Q: The target is a CheW-like domain-containing protein from Pseudomonadales.

Target sequence: MDRYFVLPFWLAGQHVAVSLDSVVRVLPALLWTPLPGAPDTVFGLVNVRGQVLPVVDLARRFAWPAAAPALWQPFLWLKTRQRELLVPVEAVEAAASCAAEDFSPAPHPQVPSAFLKGVVRTAEGLLLIQDVEQVLSDADEERLAEALVLARGAHGSD

Starting nanobody sequence: EVQLVESGGGVVQPGGSLRLSCAASGFTFSDSAMYWYRQAAGIERELIAMITFGGLLGYVDSVKGRFTISRDNSENTMYLQMNSLRAEDTGLYYCAARVYEGGGVNIYWGQGTLVTVSS

In silico complex, binder last:
Amino acid sequence: MDRYFVLPFWLAGQHVAVSLDSVVRVLPALLWTPLPGAPDTVFGLVNVRGQVLPVVDLARRFAWPAAAPALWQPFLWLKTRQRELLVPVEAVEAAASCAAEDFSPAPHPQVPSAFLKGVVRTAEGLLLIQDVEQVLSDADEERLAEALVLARGAHGSD
Amino acid sequence: EVQLVESGGGVVQPGGSLRLSCAASGFTFSDSAMYWYRQAAGIERELIAMITFGGLLGYVDSVKGRFTISRDNSENTMYLQMNSLRAEDTGLYYCAARVYEGGGVNIYWGQGTLVTVSS
Repeated sequence: MDRYFVLPFWLAGQHVAVSLDSVVRVLPALLWTPLPGAPDTVFGLVNVRGQVLPVVDLARRFAWPAAAPALWQPFLWLKTRQRELLVPVEAVEAAASCAAEDFSPAPHPQVPSAFLKGVVRTAEGLLLIQDVEQVLSDADEERLAEALVLARGAHGSD
Repeated sequence: EVQLVESGGGVVQPGGSLRLSCAASGFTFSDSAMYWYRQAAGIERELIAMITFGGLLGYVDSVKGRFTISRDNSENTMYLQMNSLRAEDTGLYYCAARVYEGGGVNIYWGQGTLVTVSS
């Protein structure tokens, strides 16, 4: 019996989860510094104990209507193949185990299926399983990388 | 080289307790998610618990409330405290680590430690 762990959260009124094995930590709300040249899906940067992390607007990535994150909203610290990053979310729930048999690759009307690993039907409704490798598009990854290089060059030009 | 070494297994009566340890080396332990799996005879390995760098915990229902995963980043060691053991907990217990290296992700495994729950 194949099981896996997810971390559920709420974003723009949707019940979403990511694989727990991609989660580093959940942090309290942090203030970010805007990053010139960053894609629209990136709010800015936060320094977490010397590690500079981009803050990603996941609602914008999904084209969901969303307000700027509240000062009390938690940040998910995620680790992908490309980088570590932060995602402000509305609320985080306790980690849960899911059986592979409860998962289905079903389209969601408000999220393109390429952004999801699939959905899980629960007693509370559908739980959208986000593919953490799709938190940023390839184009946004490239633009973010370029913006970060320029920001480092500006700091090192003293 | 990445190494994971489990210890603490043994024979215990039903209702008893054991504490497993997983000593890690060769990677940045404090940045890696860590896992416990178990394998009963004739069955594929099953994930039973995990812990993230930040201490978020995941448990499957069959062990929730009885097992506690923890980590000590200063000792590069993960633990599994197993209480209220049952016969169905018998098996080989593996630790595993998710390690990012060279732009990719690898899963590394220990050799396992045997837990036998019998009267």

A: All the structures and binding effects described here are computed predictions, and none has been measured.

Q: What happens when the nanobody's Gly58, in CDR2, changes to Ala?

A: The variant is expected to be a much stronger binder, and it becomes the parent for the next change. Gly58 only grazes the target's Phe5, Leu20 and Ala95, whereas Ala58 rests against Phe5. The added methyl group probably fills a small gap beside the aromatic ring, and it may also steady the backbone.

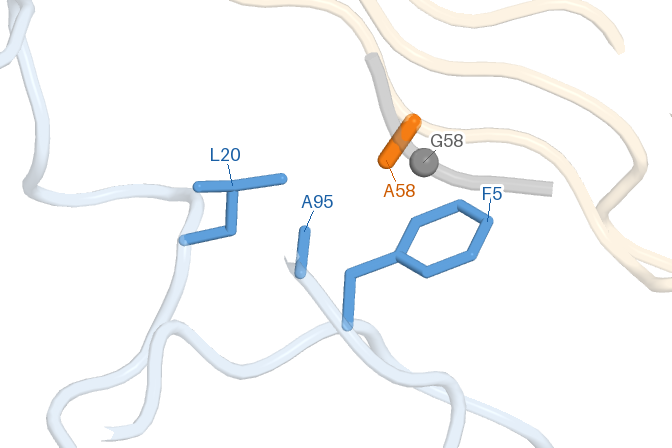
Gly58 to Ala, with the old side chain in gray, the new one in orange, and the target's Phe5, Leu20 and Ala95 in blue. The close-ups each come from a single predicted structure, whose polar contacts are dashed; the discussion ignores those that don't recur across predictions.

Q: With Ala58 in place, what about Tyr35 to Arg in CDR1?

A: That is expected to give a weaker binder, so Tyr35 stays. Tyrosine makes a hydrogen bond to the target's Asp21, and arginine replaces it with a salt bridge. The nanobody's Arg98 already pairs with Asp21 in the starting design, so a second positive charge may add little while being costly to bury.

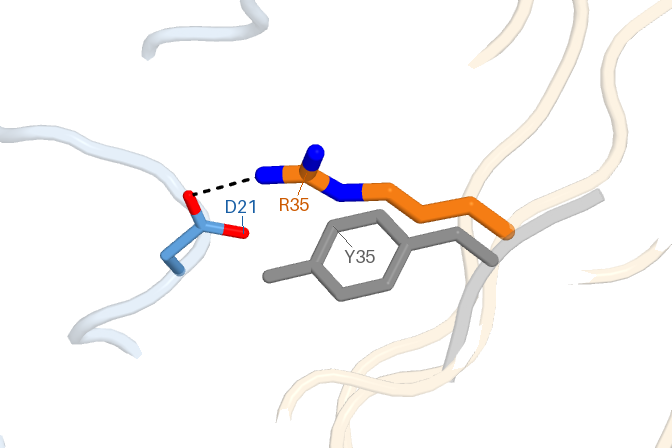
Tyr35 to Arg, shown with the target's Asp21.

Q: How does Thr52 to Met, in CDR2, fare?

A: A much weaker binder is expected, and the parent is kept. Thr52 nestles against the target's Leu20, Val23 and Val24 and hydrogen bonds to the backbone of Val24. With methionine, no reliable bound arrangement emerges. The longer side chain lacks the hydroxyl and may also be too large for the space.

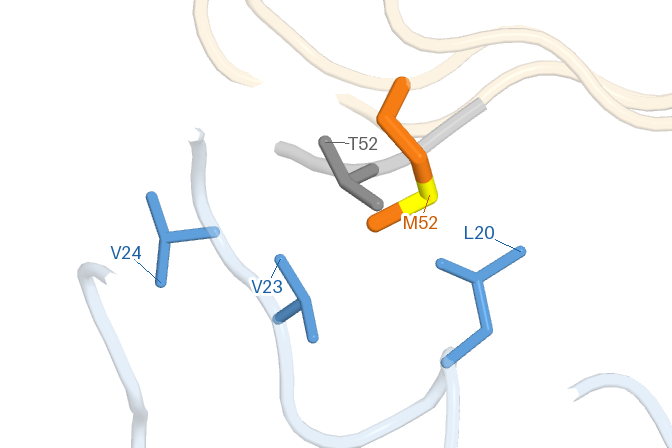
Thr52 to Met beside the target's Leu20, Val23 and Val24.

Q: And Asp31 to Trp, in CDR1?

A: This variant is expected to be a far weaker binder than the parent and is dropped. Asp31 uses its backbone to hydrogen bond to the target's Lys79. Tryptophan could in principle keep that bond, so its bulk or the lost negative charge may be responsible. The modelled complex is too uncertain to tell which.

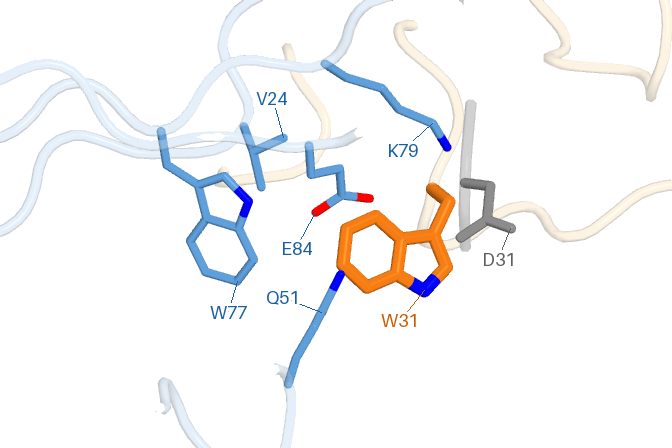
Asp31 to Trp, with the target's Val24, Gln51, Trp77, Lys79 and Glu84.

Q: What does Met50 to Ser do in CDR2?

A: It is expected to make the nanobody a much weaker binder, so methionine remains. Met50 lies across the target's Phe5 and Leu20, both hydrophobic. The serine variant cannot be placed with confidence, but a short, polar side chain would presumably leave that patch poorly covered.

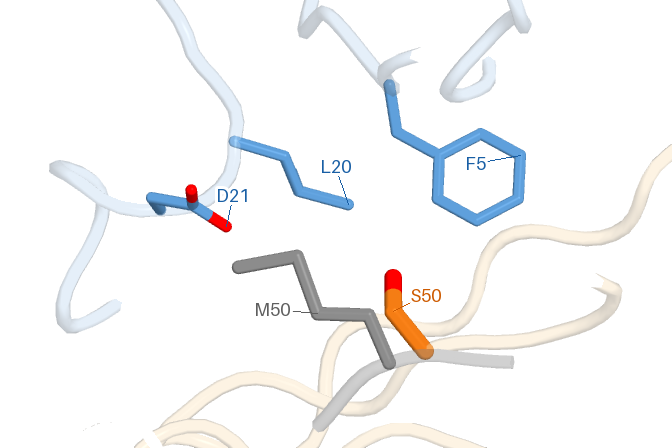
Met50 to Ser near the target's Phe5, Leu20 and Asp21.

Q: What if Ala58, in CDR2, changes to Ile?

A: The result is expected to be a much weaker binder, and Ala58 is retained. Alanine fits against the target's Phe5, while isoleucine leaves the binding position unresolved. Taken with the glycine result, this suggests room for a methyl group but too little for a larger, branched side chain.

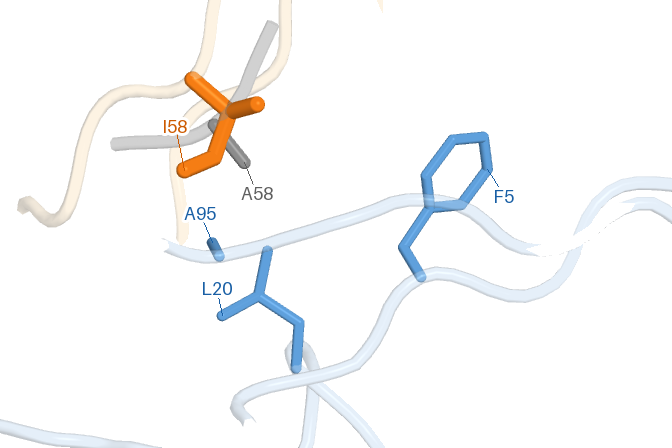
Ala58 to Ile, shown with the target's Phe5, Leu20 and Ala95.

Q: How about Ala33 to Ile, in CDR1?

A: This too is expected to be a far weaker binder, leaving the parent unchanged. Ala33 has no consistent contact with the target, and the variant yields no dependable complex, so the contacts do not explain the loss. Isoleucine might crowd neighboring nanobody residues.

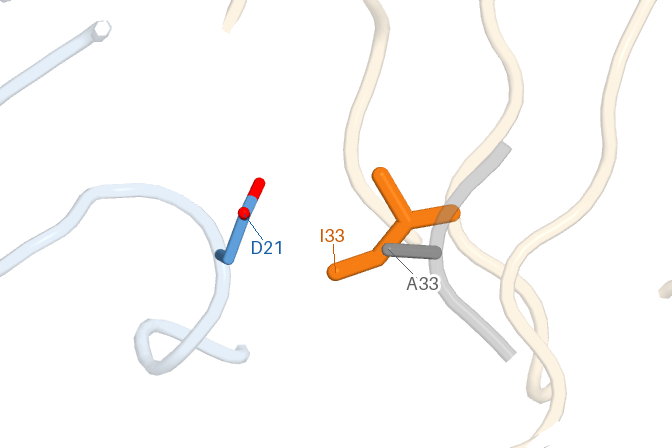
Ala33 to Ile, with the target's Asp21.

Q: Back in CDR2, what comes of Thr52 to Ile?

A: The expectation is a much weaker binder, so Thr52 stays. Isoleucine branches like threonine and might seem suited to the target's Leu20, Val23 and Val24, yet no convincing fit is found. It is larger and cannot make the side-chain hydrogen bond to the Val24 backbone, and either difference could matter.

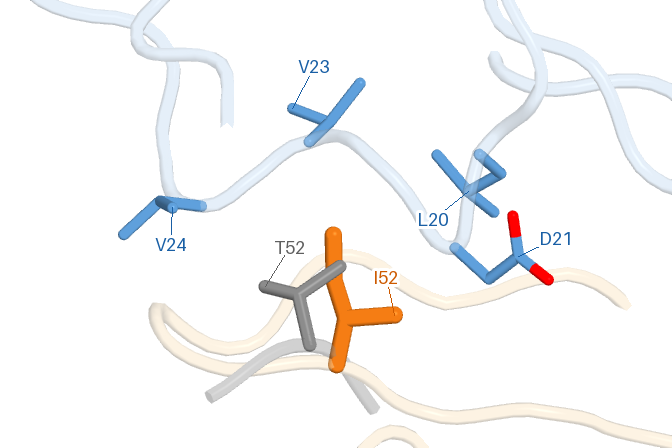
Thr52 to Ile among the target's Leu20, Asp21, Val23 and Val24.

Q: And Thr52 to Ala?

A: Alanine is also expected to give a much weaker binder and is set aside. Its placement is uncertain, but crowding is an unlikely cause for so small a residue. More plausibly, it gives up both threonine's bond to the target's Val24 and some of the surrounding hydrophobic contact.

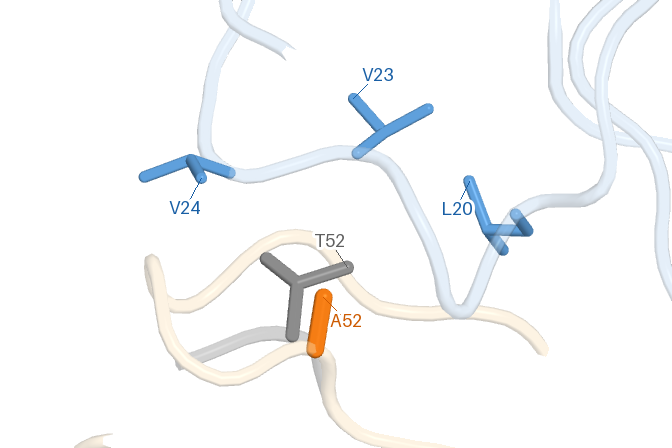
Thr52 to Ala beside the target's Leu20, Val23 and Val24.

Q: What is the effect of Gly54 to Val, also in CDR2?

A: That variant is expected to be a far weaker binder, so glycine is kept. Gly54 makes a backbone-to-backbone hydrogen bond with the target's Val24, and its backbone also bonds to the target's Arg25. With valine there is no trustworthy model of the complex. A branched side chain may block this close approach or resist a loop shape that glycine adopts easily.

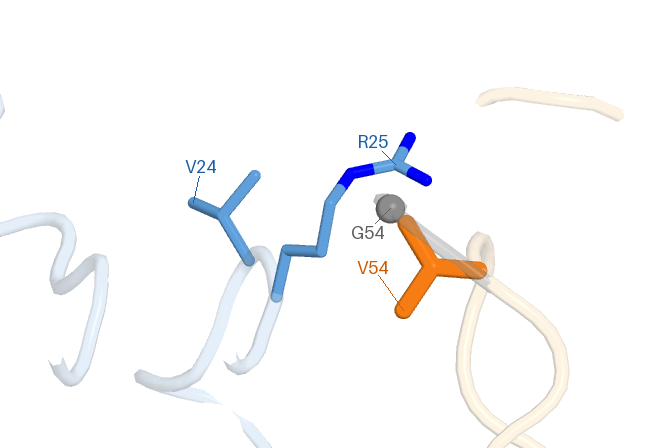
Gly54 to Val, with the target's Val24 and Arg25.

Q: What about Thr52 to Gly?

A: A far weaker binder is expected, and the parent stands. Glycine removes the side chain that meets the target's Leu20, Val23 and Val24, and the nanobody settles into no clear position. Extra flexibility in CDR2 may compound the loss.

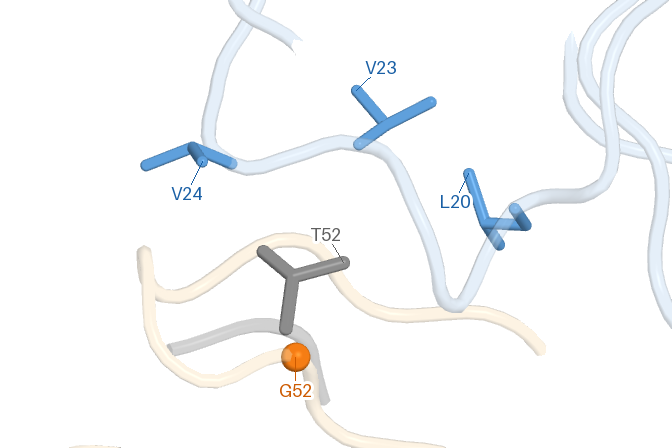
Thr52 to Gly near the target's Leu20, Val23 and Val24.

Q: How does Leu57 to Thr, in CDR2, compare with the parent?

A: It is expected to be a stronger binder and becomes the new parent, carrying both Thr57 and Ala58. Leucine and threonine each only brush the target's Ala95, so direct contacts do not account for the gain. A smaller, polar residue may suit a position at the edge of the interface, or threonine may favor the local backbone shape.

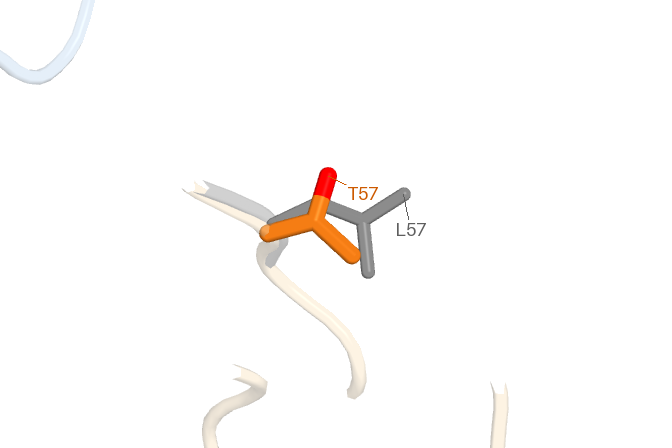
Leu57 to Thr, with no target residue close enough to be drawn.

Q: On that parent, what does Ala58 to Tyr do?

A: It is expected to produce a much weaker binder, so alanine stays. Ala58 still sits against the target's Phe5, whereas the tyrosine variant has no well-defined binding arrangement. Aromatic rings can stack favorably, but tyrosine, like isoleucine, probably exceeds the space here.

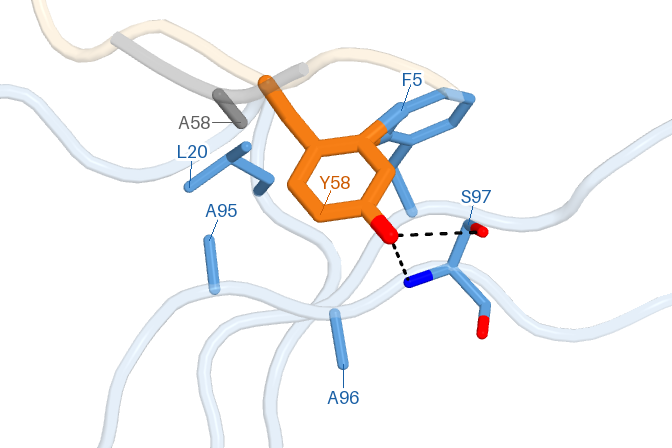
Ala58 to Tyr, with the target's Phe5, Leu20, Ala95, Ala96 and Ser97.

Q: And Ala33 to Pro, in CDR1?

A: This variant is expected to bind about as well as the parent, and it is not carried forward. Alanine makes no lasting target contact, and proline only skims the target's Asp21. Given the isoleucine result, the position seems to tolerate compact residues without contributing much directly.

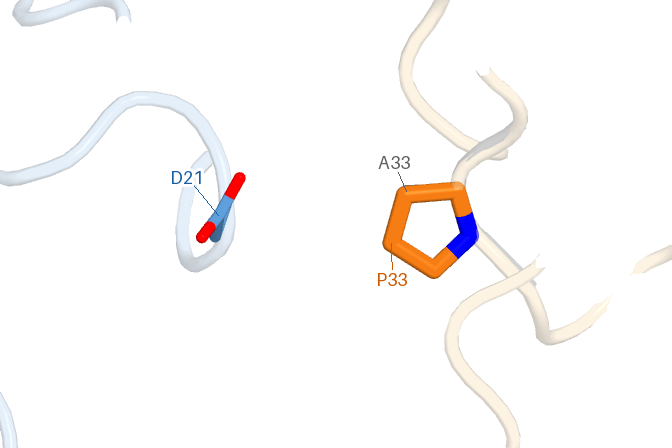
Ala33 to Pro, shown with the target's Asp21.

Q: What follows from Tyr35 to Val, in the same CDR?

A: The nanobody is expected to be a much weaker binder, so Tyr35 is retained. The hydrogen bond to the target's Asp21 disappears, and valine makes no stable contact in its place. Arginine, which still reaches Asp21, costs less against its own parent, suggesting that reach and a polar tip both matter.

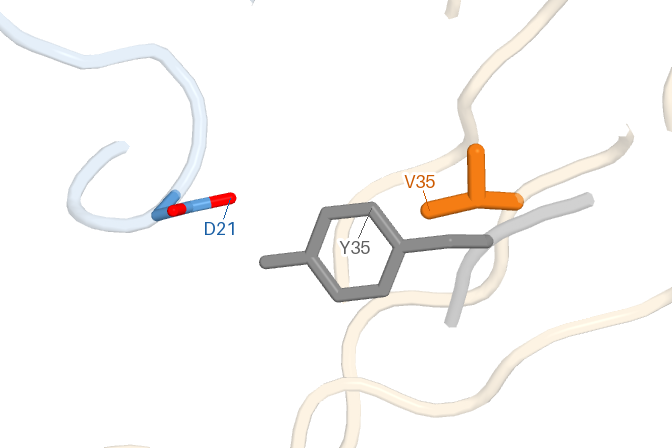
Tyr35 to Val, with the target's Asp21.

Q: What does Thr52 to Gly give now that Thr57 is present?

A: Once again a much weaker binder is expected, and the parent is kept. Thr52 has the same contacts with the target's Leu20, Val23 and Val24, including the hydrogen bond, and with glycine the complex is again uncertain. Thr57 apparently cannot compensate.

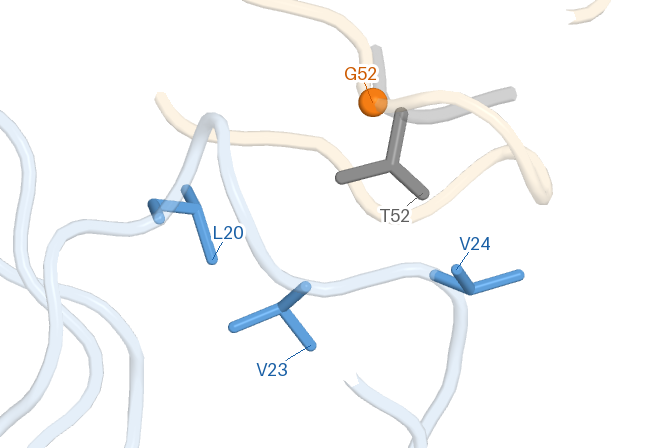
Thr52 to Gly, shown with the target's Leu20, Val23 and Val24.

Q: How about Phe53 to Ser, in CDR2?

A: This one is expected to be a stronger binder, and Ser53 joins Thr57 and Ala58 in the parent. Phe53 leans on the target's Val24 and Lys79, while serine makes only light contact with Val24. Meanwhile, the backbone of the nanobody's Asp31 regains the hydrogen bond to Lys79 seen in an earlier parent. Removing the ring may let CDR1 settle against the target, outweighing the lost contact.

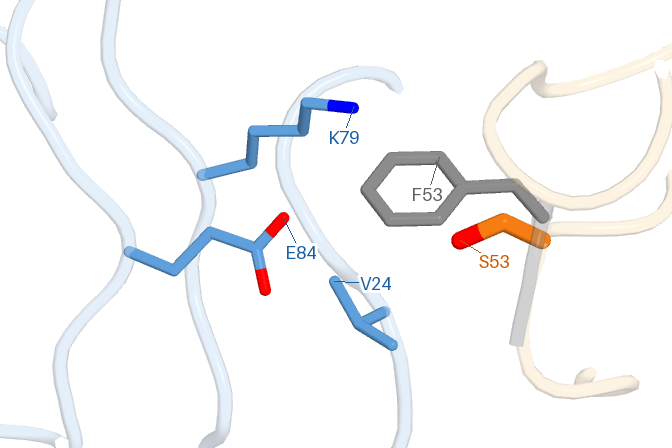
Phe53 to Ser near the target's Val24, Lys79 and Glu84.

Q: With Ser53 next door, what happens with Thr52 to Trp?

A: The variant is expected to be a far weaker binder, so threonine remains. Thr52 still touches the target's Leu20, Val23 and Val24 and bonds to the Val24 backbone. Tryptophan gives no credible bound structure, probably because its large rings cannot reproduce that close fit.

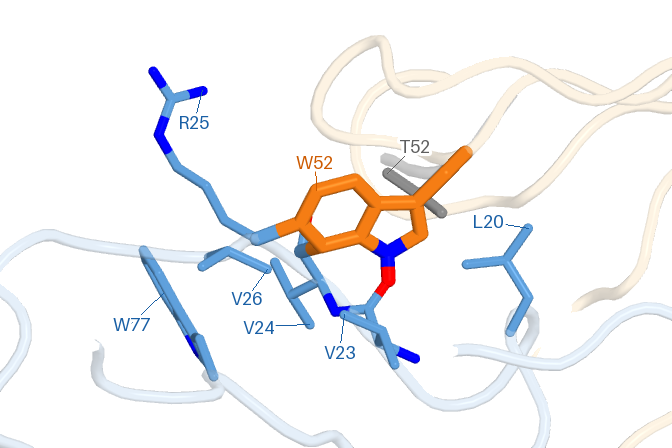
Thr52 to Trp, with the target's Leu20, Val23, Val24, Arg25, Val26 and Trp77.

Q: Which design ranks highest overall?

A: The one combining Phe53 to Ser, Leu57 to Thr and Gly58 to Ala, all in CDR2. It is expected to be a much stronger binder than the starting nanobody, and its interface is predicted with confidence.

Its sequence: EVQLVESGGGVVQPGGSLRLSCAASGFTFSDSAMYWYRQAAGIERELIAMITSGGLTAYVDSVKGRFTISRDNSENTMYLQMNSLRAEDTGLYYCAARVYEGGGVNIYWGQGTLVTVSS

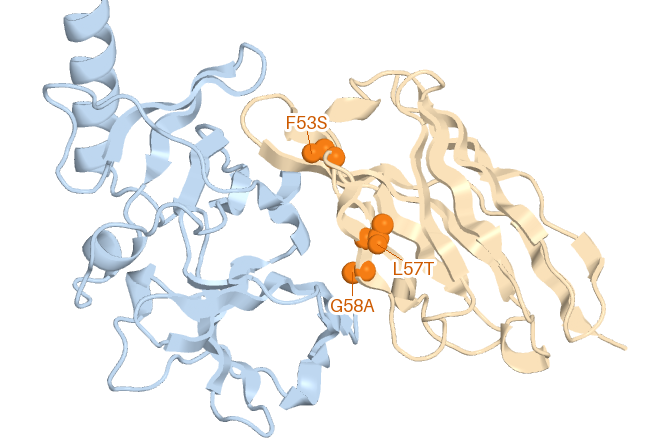
The whole final complex, with the target in pale blue, the nanobody in pale orange, and the side chains that differ from the start as orange spheres.

Q: So what does this target want from a binder?

A: The predictions favor close hydrophobic cover of the target's Phe5 and Leu20. The nanobody's Met50 spans both, Leu56 meets Leu20, and Ala58 joins the framework residues Leu47 and Val60 around Phe5. At position 58, alanine is strongly preferred to glycine, isoleucine or tyrosine.

They also favor hydrogen bonds to the backbone of the target's Val24, supplied by Thr52 and Gly54. Every replacement tried at position 52 is expected to bind far more weakly, which points to a need for both threonine's compact shape and its hydroxyl. The target's Asp21 is best served, among these variants, by a neutral hydrogen bond from Tyr35 alongside the salt bridge from Arg98 in CDR3. The target's Lys79 is met by the nanobody's Tyr100 and the backbone of Asp31.

Small polar residues are favored at nanobody positions 53 and 57, and a compact one at 33. The predictions argue against adding bulk at 31, 54 or 58, shortening Met50 or Tyr35, placing a second arginine beside the target's Asp21, or replacing Thr52.